An isoleucine on a helix of the target, with a phenylalanine a turn away and glutamates close by, is the centrepiece of this binding site. The target is a DUF982 domain-containing protein from Rhizobium sp. Root1204, and the binder is a nanobody. All structures and outcomes here are a model's predictions, unverified by experiment.

Target sequence: MPVRWREPVNIKAPVSGDVRVDGPFEALIVLLEEWPDLRGSGYVRARSMCRAAVAGHKDAEDARKIFVVAAKEAKLLH

Starting nanobody: QVQLQESGGGLVQAGGSLRLSCAASGRTSGTKQMGWFRKAPGKEREFVAAIYLVLDYAYYADSVKGRFAFSRDNAKNTVYLQMNSLKPEDTAVYYCVAHNGVQPIADAPESYDYWGQGTQVTVSS

Co-folded model of the target and the binder:
């Protein structure tokens, strides 16, 4: 079963609207399919870290921290 | 919006194999996951397997892990469930599902799920 974060991250995705992100699997889908076109270093790090967490190579809670930074960079937190 | 058609069910002896198919049609562009649930008589509906389509990542219920394998044919909008080492306990109606949300199908709100009509799998001892 896909791993979950202790605390979700709630974002406002451009197409899907409000999305509750419960772990690195959901985060990776959002990064790949829902992310705005203007993509900074936070996006690049989050995509890499979430992919590594999905593969079981990195801690899921560390991926959460990096995902939150990326979401702030893209103005998706609400 | 999404129509799902299952096939491949049937009667098989314990230890045997079956391959279920699910063809999706209609407006499929928003579909994030496809998967399988099963309903046996006297039991509640049970999650079996699902795949995150863009990740090509499959996940399974513990009861079927190592015996069942998910695959797909993107050109035909079709997913498959290869069921090996079948047990009488696997006897159920198997339903294909499609889900537009990102949360795992086992946990996802029911309002995002599309269901097929079901296909019967019967495993004799």
């Amino acid at each position: 079963m896909p791993v979950r974060w202790r605390e979700p991250v709630n974002i406002k995705a451009p197409v899907s609207g409000d999305v509750r992100v419960d772990g690195p699997f959901e985060a990776l889908i959002v990064l790949l399919e829902e992310w705005p076109d203007l993509r900074g270093s936070g996006y690049v790090r989050a995509r890499s870290m979430c992919r590594a967490a999905v593969a079981g190579h990195k801690d899921a809670e560390d991926a959460r921290k990096i995902f939150v930074v990326a979401a702030k960079e893209a103005k998706l937190l609400h | 919006q999404v129509q799902l058609q299952e096939s491949g069910g049937g009667l098989v002896q314990a230890g045997g194999s079956l391959r279920l198919s699910c063809a999706a049609s209609g407006r499929t562009s928003g579909t994030k996951q496809m998967g399988w649930f099963r309903k046996a008589p006297g039991k509640e509906r049970e999650f079996v397997a699902a795949i995150y389509l863009v990740l090509d990542y499959a996940y399974y219920a513990d009861s079927v892990k190592g015996r069942f394998a998910f695959s797909r044919d993107n050109a035909k909008n079709t997913v498959y469930l290869q069921m090996n080492s079948l047990k009488p306990e696997d006897t159920a109606v198997y339903y294909c599902v499609a889900h537009n949300g990102v949360q795992p199908i086992a946990d996802a709100p029911e309002s995002y799920d599309y269901w097929g009509q079901g296909t019967q799998v019967t495993v004799s001892s």

Numbering runs sequentially along each chain, without an antibody scheme. The nanobody approaches the target's Ile29 with CDR1 (Lys32), CDR2 (Tyr52, Leu55) and CDR3 (Val102). Each round edits the current lead, initially the starting design, and is judged against it. Edited residues always belong to the binder, and the residues they touch to the target.

Round 1 changes Val102 to Arg. The valine rests against Glu26 and Ile29. In simulations, the variant is predicted to bind far less favorably than the current lead. No reliable pose emerges; despite the nearby glutamate, a charged group probably suits the greasy Ile29 poorly.

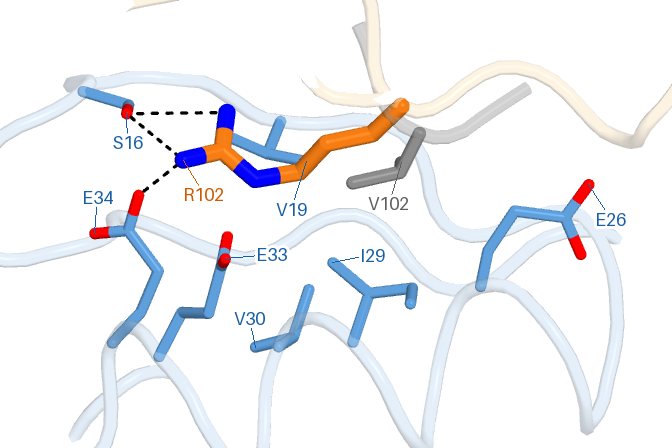
Val102 to Arg near the target's Glu26 and Ile29, with the old side chain gray, the new one orange and target residues blue. Throughout, dashed lines are the polar contacts of just the one model drawn; some don't hold up in repeat predictions, and the text doesn't count them.

Round 2 tries the opposite charge at the same spot, Val102 to Glu. Predicted binding is much worse. The model cannot place the binder with confidence, and a carboxylate would likely repel Glu26 while offering Ile29 little.

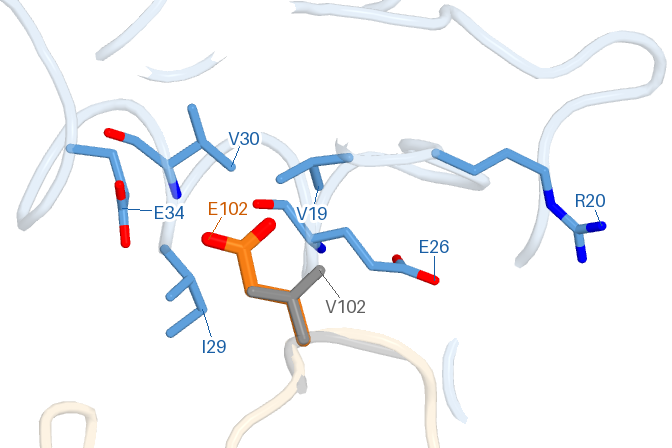
Val102 to Glu, overlaid on the earlier pose, near Glu26 and Ile29.

Round 3 changes Leu55 to Arg, where the leucine lies against Leu28 and Ile29. The computed effect is strongly unfavorable. The pose is uncertain, but burying a charge between aliphatic side chains is usually costly.

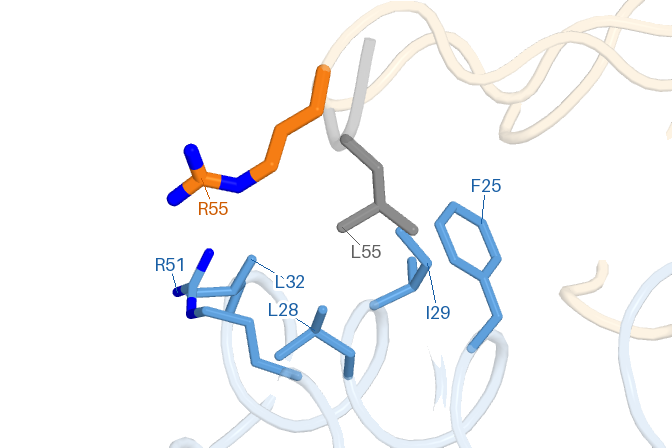
Leu55 to Arg beside Phe25, Leu28 and Ile29.

Round 4 combines Lys32 to Arg, Val54 to Leu and Leu55 to His. The lysine touches Ile29 and forms salt bridges with Glu33 and Glu34, the valine meets Leu32 and Glu33, and the leucine covers Leu28 and Ile29. Swapped into the current lead, the set severely impairs modelled binding. No dependable structure results, and no single edit can be blamed.

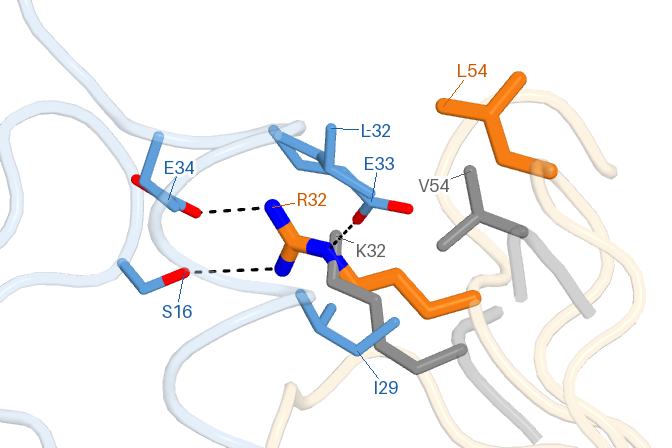
Lys32 to Arg and Val54 to Leu near the target's Ile29, Leu32, Glu33 and Glu34.

Round 5 makes Leu55 to Phe, Tyr59 to Arg and Gln103 to Lys. Leu55 sits on the helix, Tyr59 touches Met1 and Pro2, and Gln103 hydrogen bonds to Asp22 and the Arg20 backbone. Predicted affinity falls sharply. The complex is unresolved; the added bulk or either new charge could be responsible.

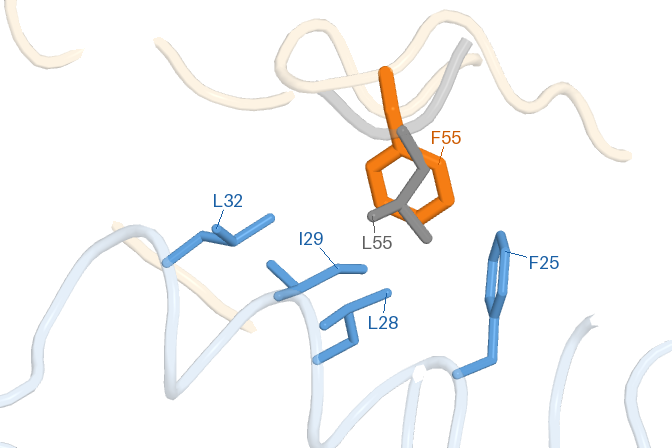
Leu55 to Phe beside Phe25, Leu28, Ile29 and Leu32.

Round 6 pairs Leu55 to Phe with Gln103 to Asp and Pro104 to Phe, changing the contacts just described at 55 and 103 and the proline's contact with Pro2. The variant is computed to bind far less well. Its placement is doubtful, though an aspartate near Asp22 is one plausible liability.

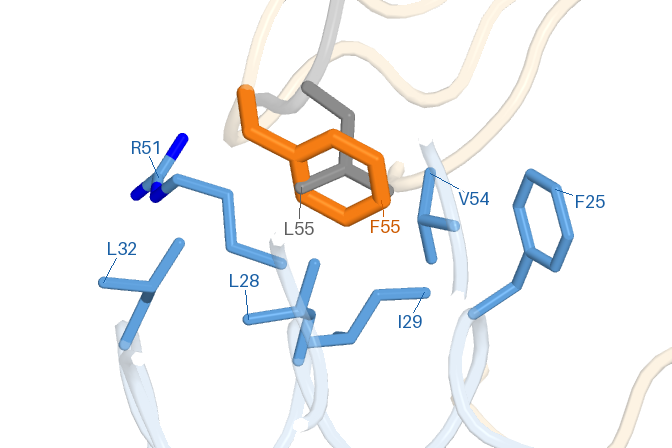
Leu55 to Phe with Leu28, Ile29 and Arg51 among its target neighbours.

Round 7 makes Tyr52 to Leu, Val102 to Asn and Pro104 to His. The tyrosine lies against Phe25 and Ile29, the valine against Glu26 and Ile29, and the proline against Pro2. The binder is expected to bind much worse. The model settles on no pose, perhaps because Ile29 loses nonpolar cover from both sides.

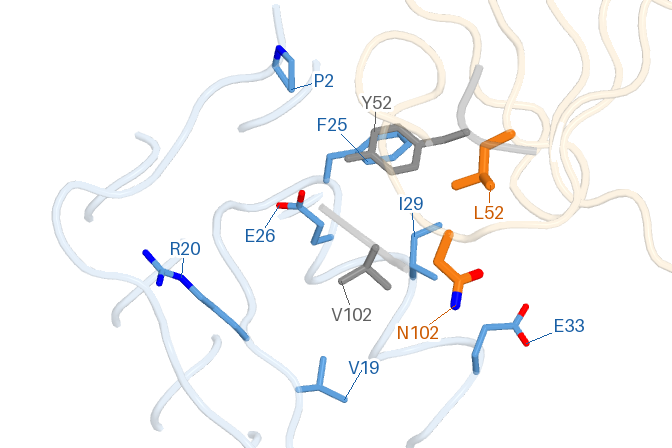
Val102 to Asn and Tyr52 to Leu around Phe25, Glu26 and Ile29.

Round 8 changes the binder's Val54 to Trp, where it contacts the target's Leu32 and Glu33. The prediction is strongly unfavorable. No trustworthy pose is found, suggesting too little room for an indole.

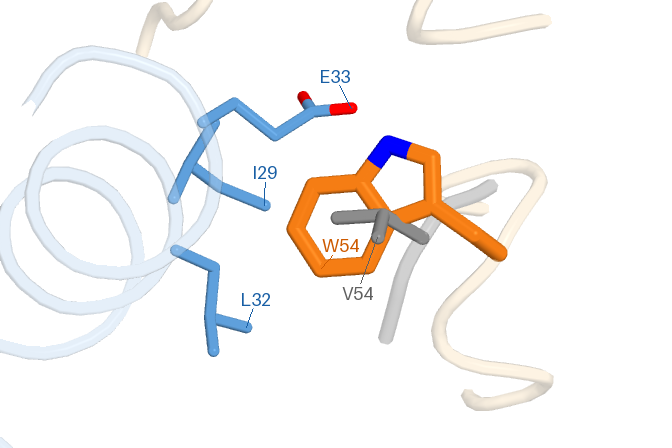
Val54 to Trp, overlaid on the earlier pose, beside the target's Ile29, Leu32 and Glu33.

Round 9 changes Val102 to Lys, again beside Glu26 and Ile29. This greatly weakens computed binding and leaves the pose undetermined. As with arginine and glutamate, charge itself seems the likely problem.

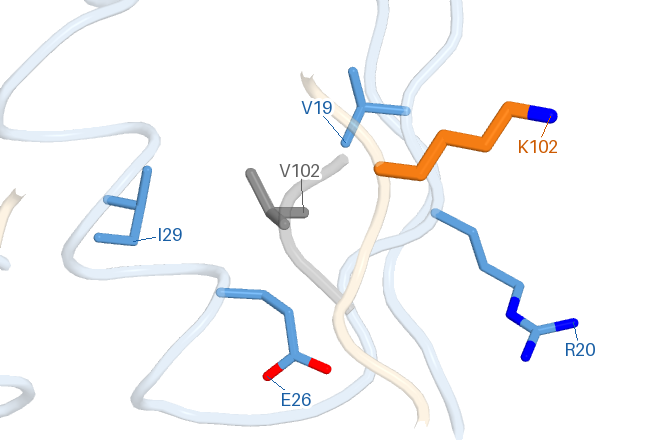
Val102 to Lys, overlaid on the earlier pose, near Val19, Glu26 and Ile29.

Round 10 combines Lys32 to Ile, Tyr52 to Lys and Val102 to Lys. All the old residues touch Ile29, and Lys32 also pairs with Glu33 and Glu34. Expected affinity drops steeply, with no credible complex. Lys102 was damaging alone, so we learn little about the other edits.

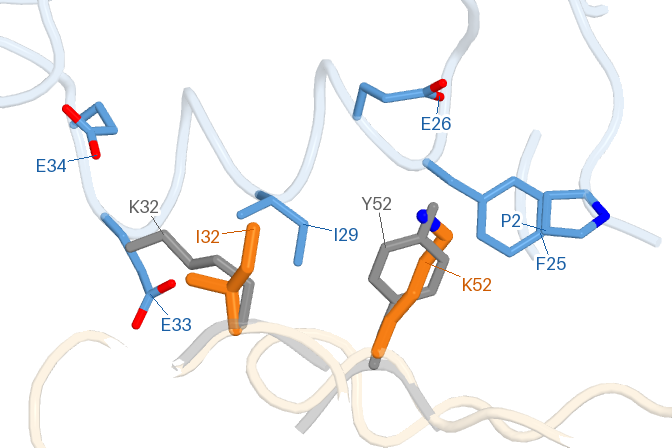
Lys32 to Ile and Tyr52 to Lys, overlaid on the earlier pose, near Phe25, Ile29, Glu33 and Glu34.

Round 11 changes Pro104 to Ser, at the CDR3 contact with Pro2. The variant is predicted to bind more favorably, and it becomes the current lead. The serine only grazes Glu26, and Gln103 loses its bond to the Arg20 backbone. However, Tyr52 now reaches Pro2 and hydrogen bonds to Glu26, while Leu55 reaches Phe25. The benefit probably comes from this resettling rather than from serine's own contact.

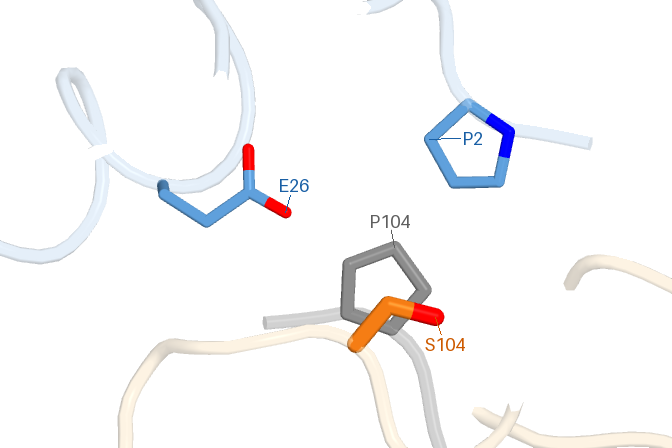
Pro104 to Ser near Pro2 and Glu26.

Round 12 changes Asp107 to Tyr in CDR3. The aspartate forms a salt bridge with Arg4 but sits near the like-charged Asp22. Predicted binding is about the same, and the edit is not kept. The tyrosine lies along Met1, Pro2 and Arg4 and hydrogen bonds to the Pro2 backbone. Gln103 regains its Arg20 bond, and other contacts form, but the salt bridge and Tyr52's bond to Glu26 disappear. Gains and losses apparently cancel.

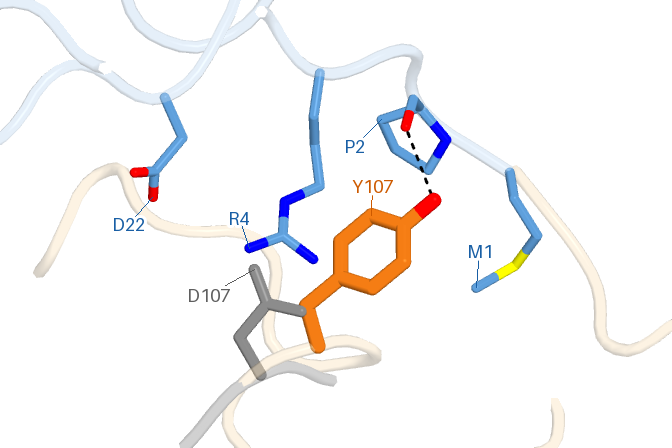
Asp107 to Tyr among Met1, Pro2, Arg4 and Asp22.

Round 13 changes Tyr59 to Phe, where the ring touches Met1 and Pro2. The computed effect is favorable, making this the current lead. Phenylalanine keeps those partners, while Val102 shifts from Ile29 toward Val19. The contacts do not clearly explain the gain, though this nonpolar patch may prefer a ring without a hydroxyl.

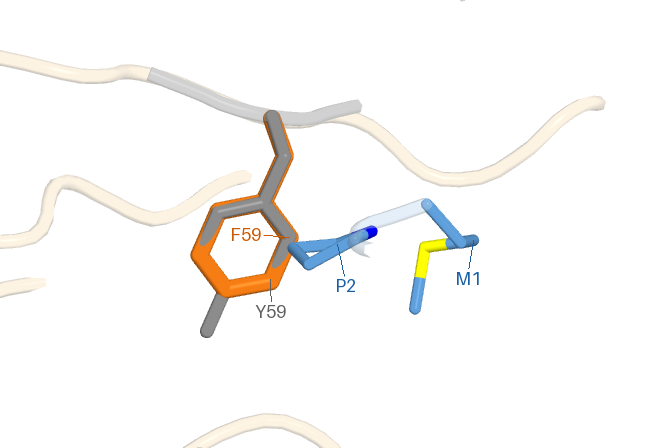
Tyr59 to Phe beside Met1 and Pro2.

Round 14 changes Tyr57 to Glu, replacing a CDR2 ring that leans on Phe25. The swap badly impairs modelled binding. The binder has no convincing placement; a carboxylate is presumably a poor substitute for an aromatic partner.

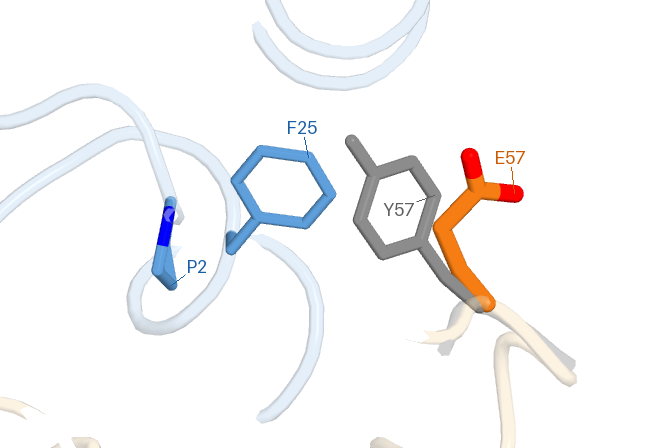
Tyr57 to Glu near Pro2 and Phe25.

Round 15 makes Gln103 to Asn, Ser104 to Pro and Ala106 to Ser. The glutamine rests on Arg20, the serine brushes Arg4 and Glu26, and the alanine skims Met1. Predicted affinity rises, and all three edits enter the current lead. Asn103 and Ser106 make only glancing contact, but the restored proline now sits against Arg4, Asp22 and Glu26. Phe59 gains Phe25, Ile105 gains Pro2, and Val102 returns from Val19 to Ile29, while Lys32 loses contact with Ile29 and Glu34. A reseated loop may explain why proline now fits, although no edit can be credited alone.

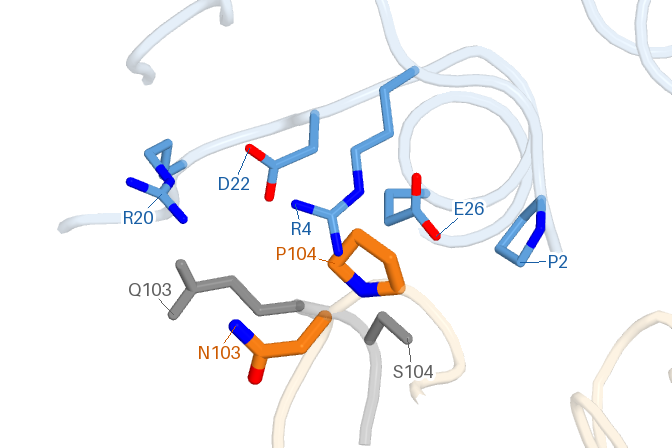
Ser104 to Pro and Gln103 to Asn near Arg4, Arg20, Asp22 and Glu26.

Round 16 changes Tyr52 to Phe. The tyrosine contacts Pro2, Phe25 and Ile29 and hydrogen bonds to Glu26. In simulations, the variant's predicted binding is far less favorable. The ring keeps its partners, but the hydrogen bond is gone, and the binder's Val54 slips from Leu32 to Ile29. The hydroxyl probably matters here, with nothing like round 12's new polar contacts to offset the lost bond.

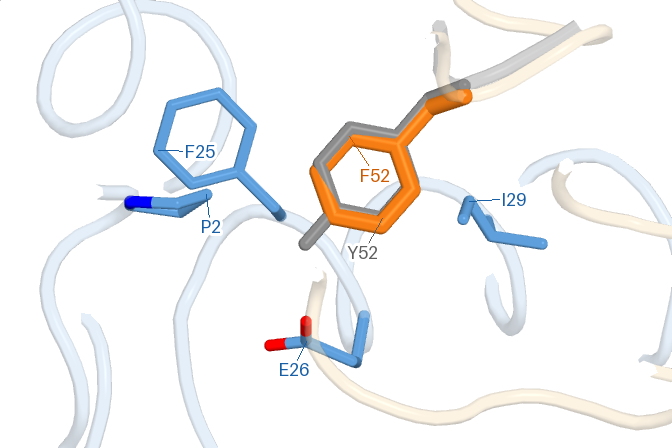
Tyr52 to Phe among Pro2, Phe25, Glu26 and Ile29.

Round 17 makes Leu55 to Met, Tyr57 to Phe and Phe59 to Val. All the old residues touch Phe25; Leu55 also meets Leu28 and Ile29, Tyr57 the target's Val54, and Phe59 Met1 and Pro2. Expected binding is much worse, and the pose is unreliable. The replacements are all nonpolar, which suggests that shape matters too.

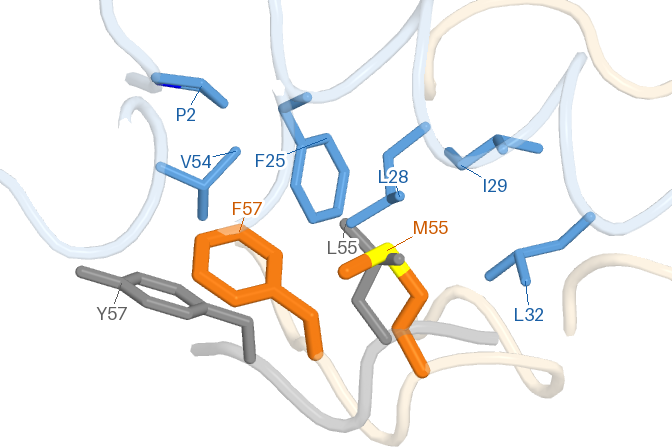
Leu55 to Met and Tyr57 to Phe near the target's Phe25, Leu28, Ile29 and Val54.

Round 18 combines Tyr57 to Trp, Val102 to Ile and Ile105 to Thr. Tyr57 touches Phe25 and the target's Val54, Val102 touches Glu26, Ile29 and Val30, and Ile105 touches Pro2. The computed result is strongly unfavorable. Trp57 keeps the same partners and Ile102 adds Val19 and Glu34, but Thr105 leaves Pro2 and merely brushes Arg4. Phe59 also loses Phe25, and the binder's Val54 loses Leu32. Those losses may outweigh the gains, but the cause is not isolated.

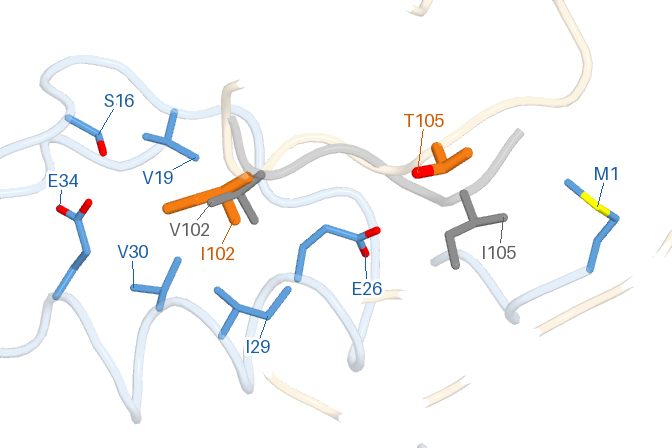
Val102 to Ile and Ile105 to Thr with Met1, Val19, Glu26, Ile29 and Val30.

Round 19 changes Val102 to Phe, over Glu26, Ile29 and Val30. The swap leaves predicted binding essentially unchanged and is not kept. The ring retains Ile29 and Val30, trading Glu26 for Val19 and Glu34. This position seems to accept nonpolar bulk without rewarding it.

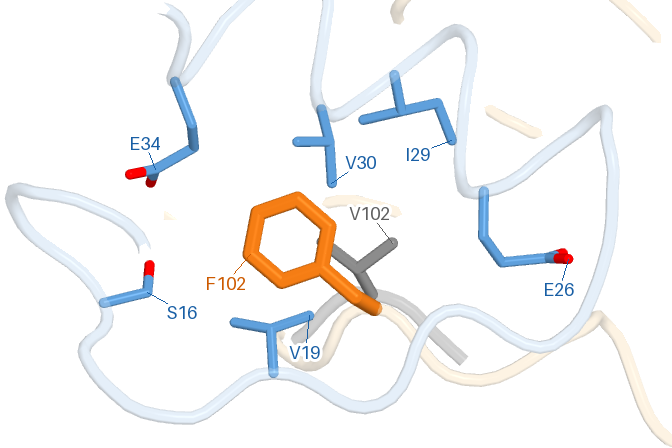
Val102 to Phe among Val19, Ile29, Val30 and Glu34.

The best design overall comes from round 15, and its predicted binding is far better than the starting design's, with a confidently modelled interface. It carries Tyr59 to Phe, Gln103 to Asn and Ala106 to Ser, with position 104 back at proline.

Final nanobody: QVQLQESGGGLVQAGGSLRLSCAASGRTSGTKQMGWFRKAPGKEREFVAAIYLVLDYAFYADSVKGRFAFSRDNAKNTVYLQMNSLKPEDTAVYYCVAHNGVNPISDAPESYDYWGQGTQVTVSS

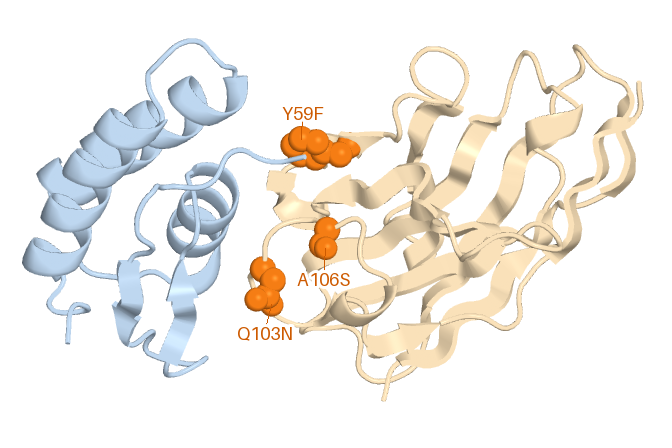
The final complex, with the target pale blue, the binder pale orange and side chains that differ from the start as orange spheres.

The predictions favor a binder that covers the target's Phe25, Leu28, Ile29 and Val30 with well-fitted, largely nonpolar side chains: leucine at binder position 55, an aromatic ring at 57, and valine or phenylalanine at 102. Position 52 calls for tyrosine, whose hydroxyl reaches Glu26, whereas 59 does better with phenylalanine against Met1 and Pro2. Around this core, the best model keeps the binder's Lys32 paired with Glu33, its compact Val54 against Leu32, and Ile105 on Pro2, while the preference at 104 appears to depend on its neighbours. The predictions argue against charge at 102, arginine at 55, glutamate at 57, tryptophan at 54, and removing the hydroxyl at 52.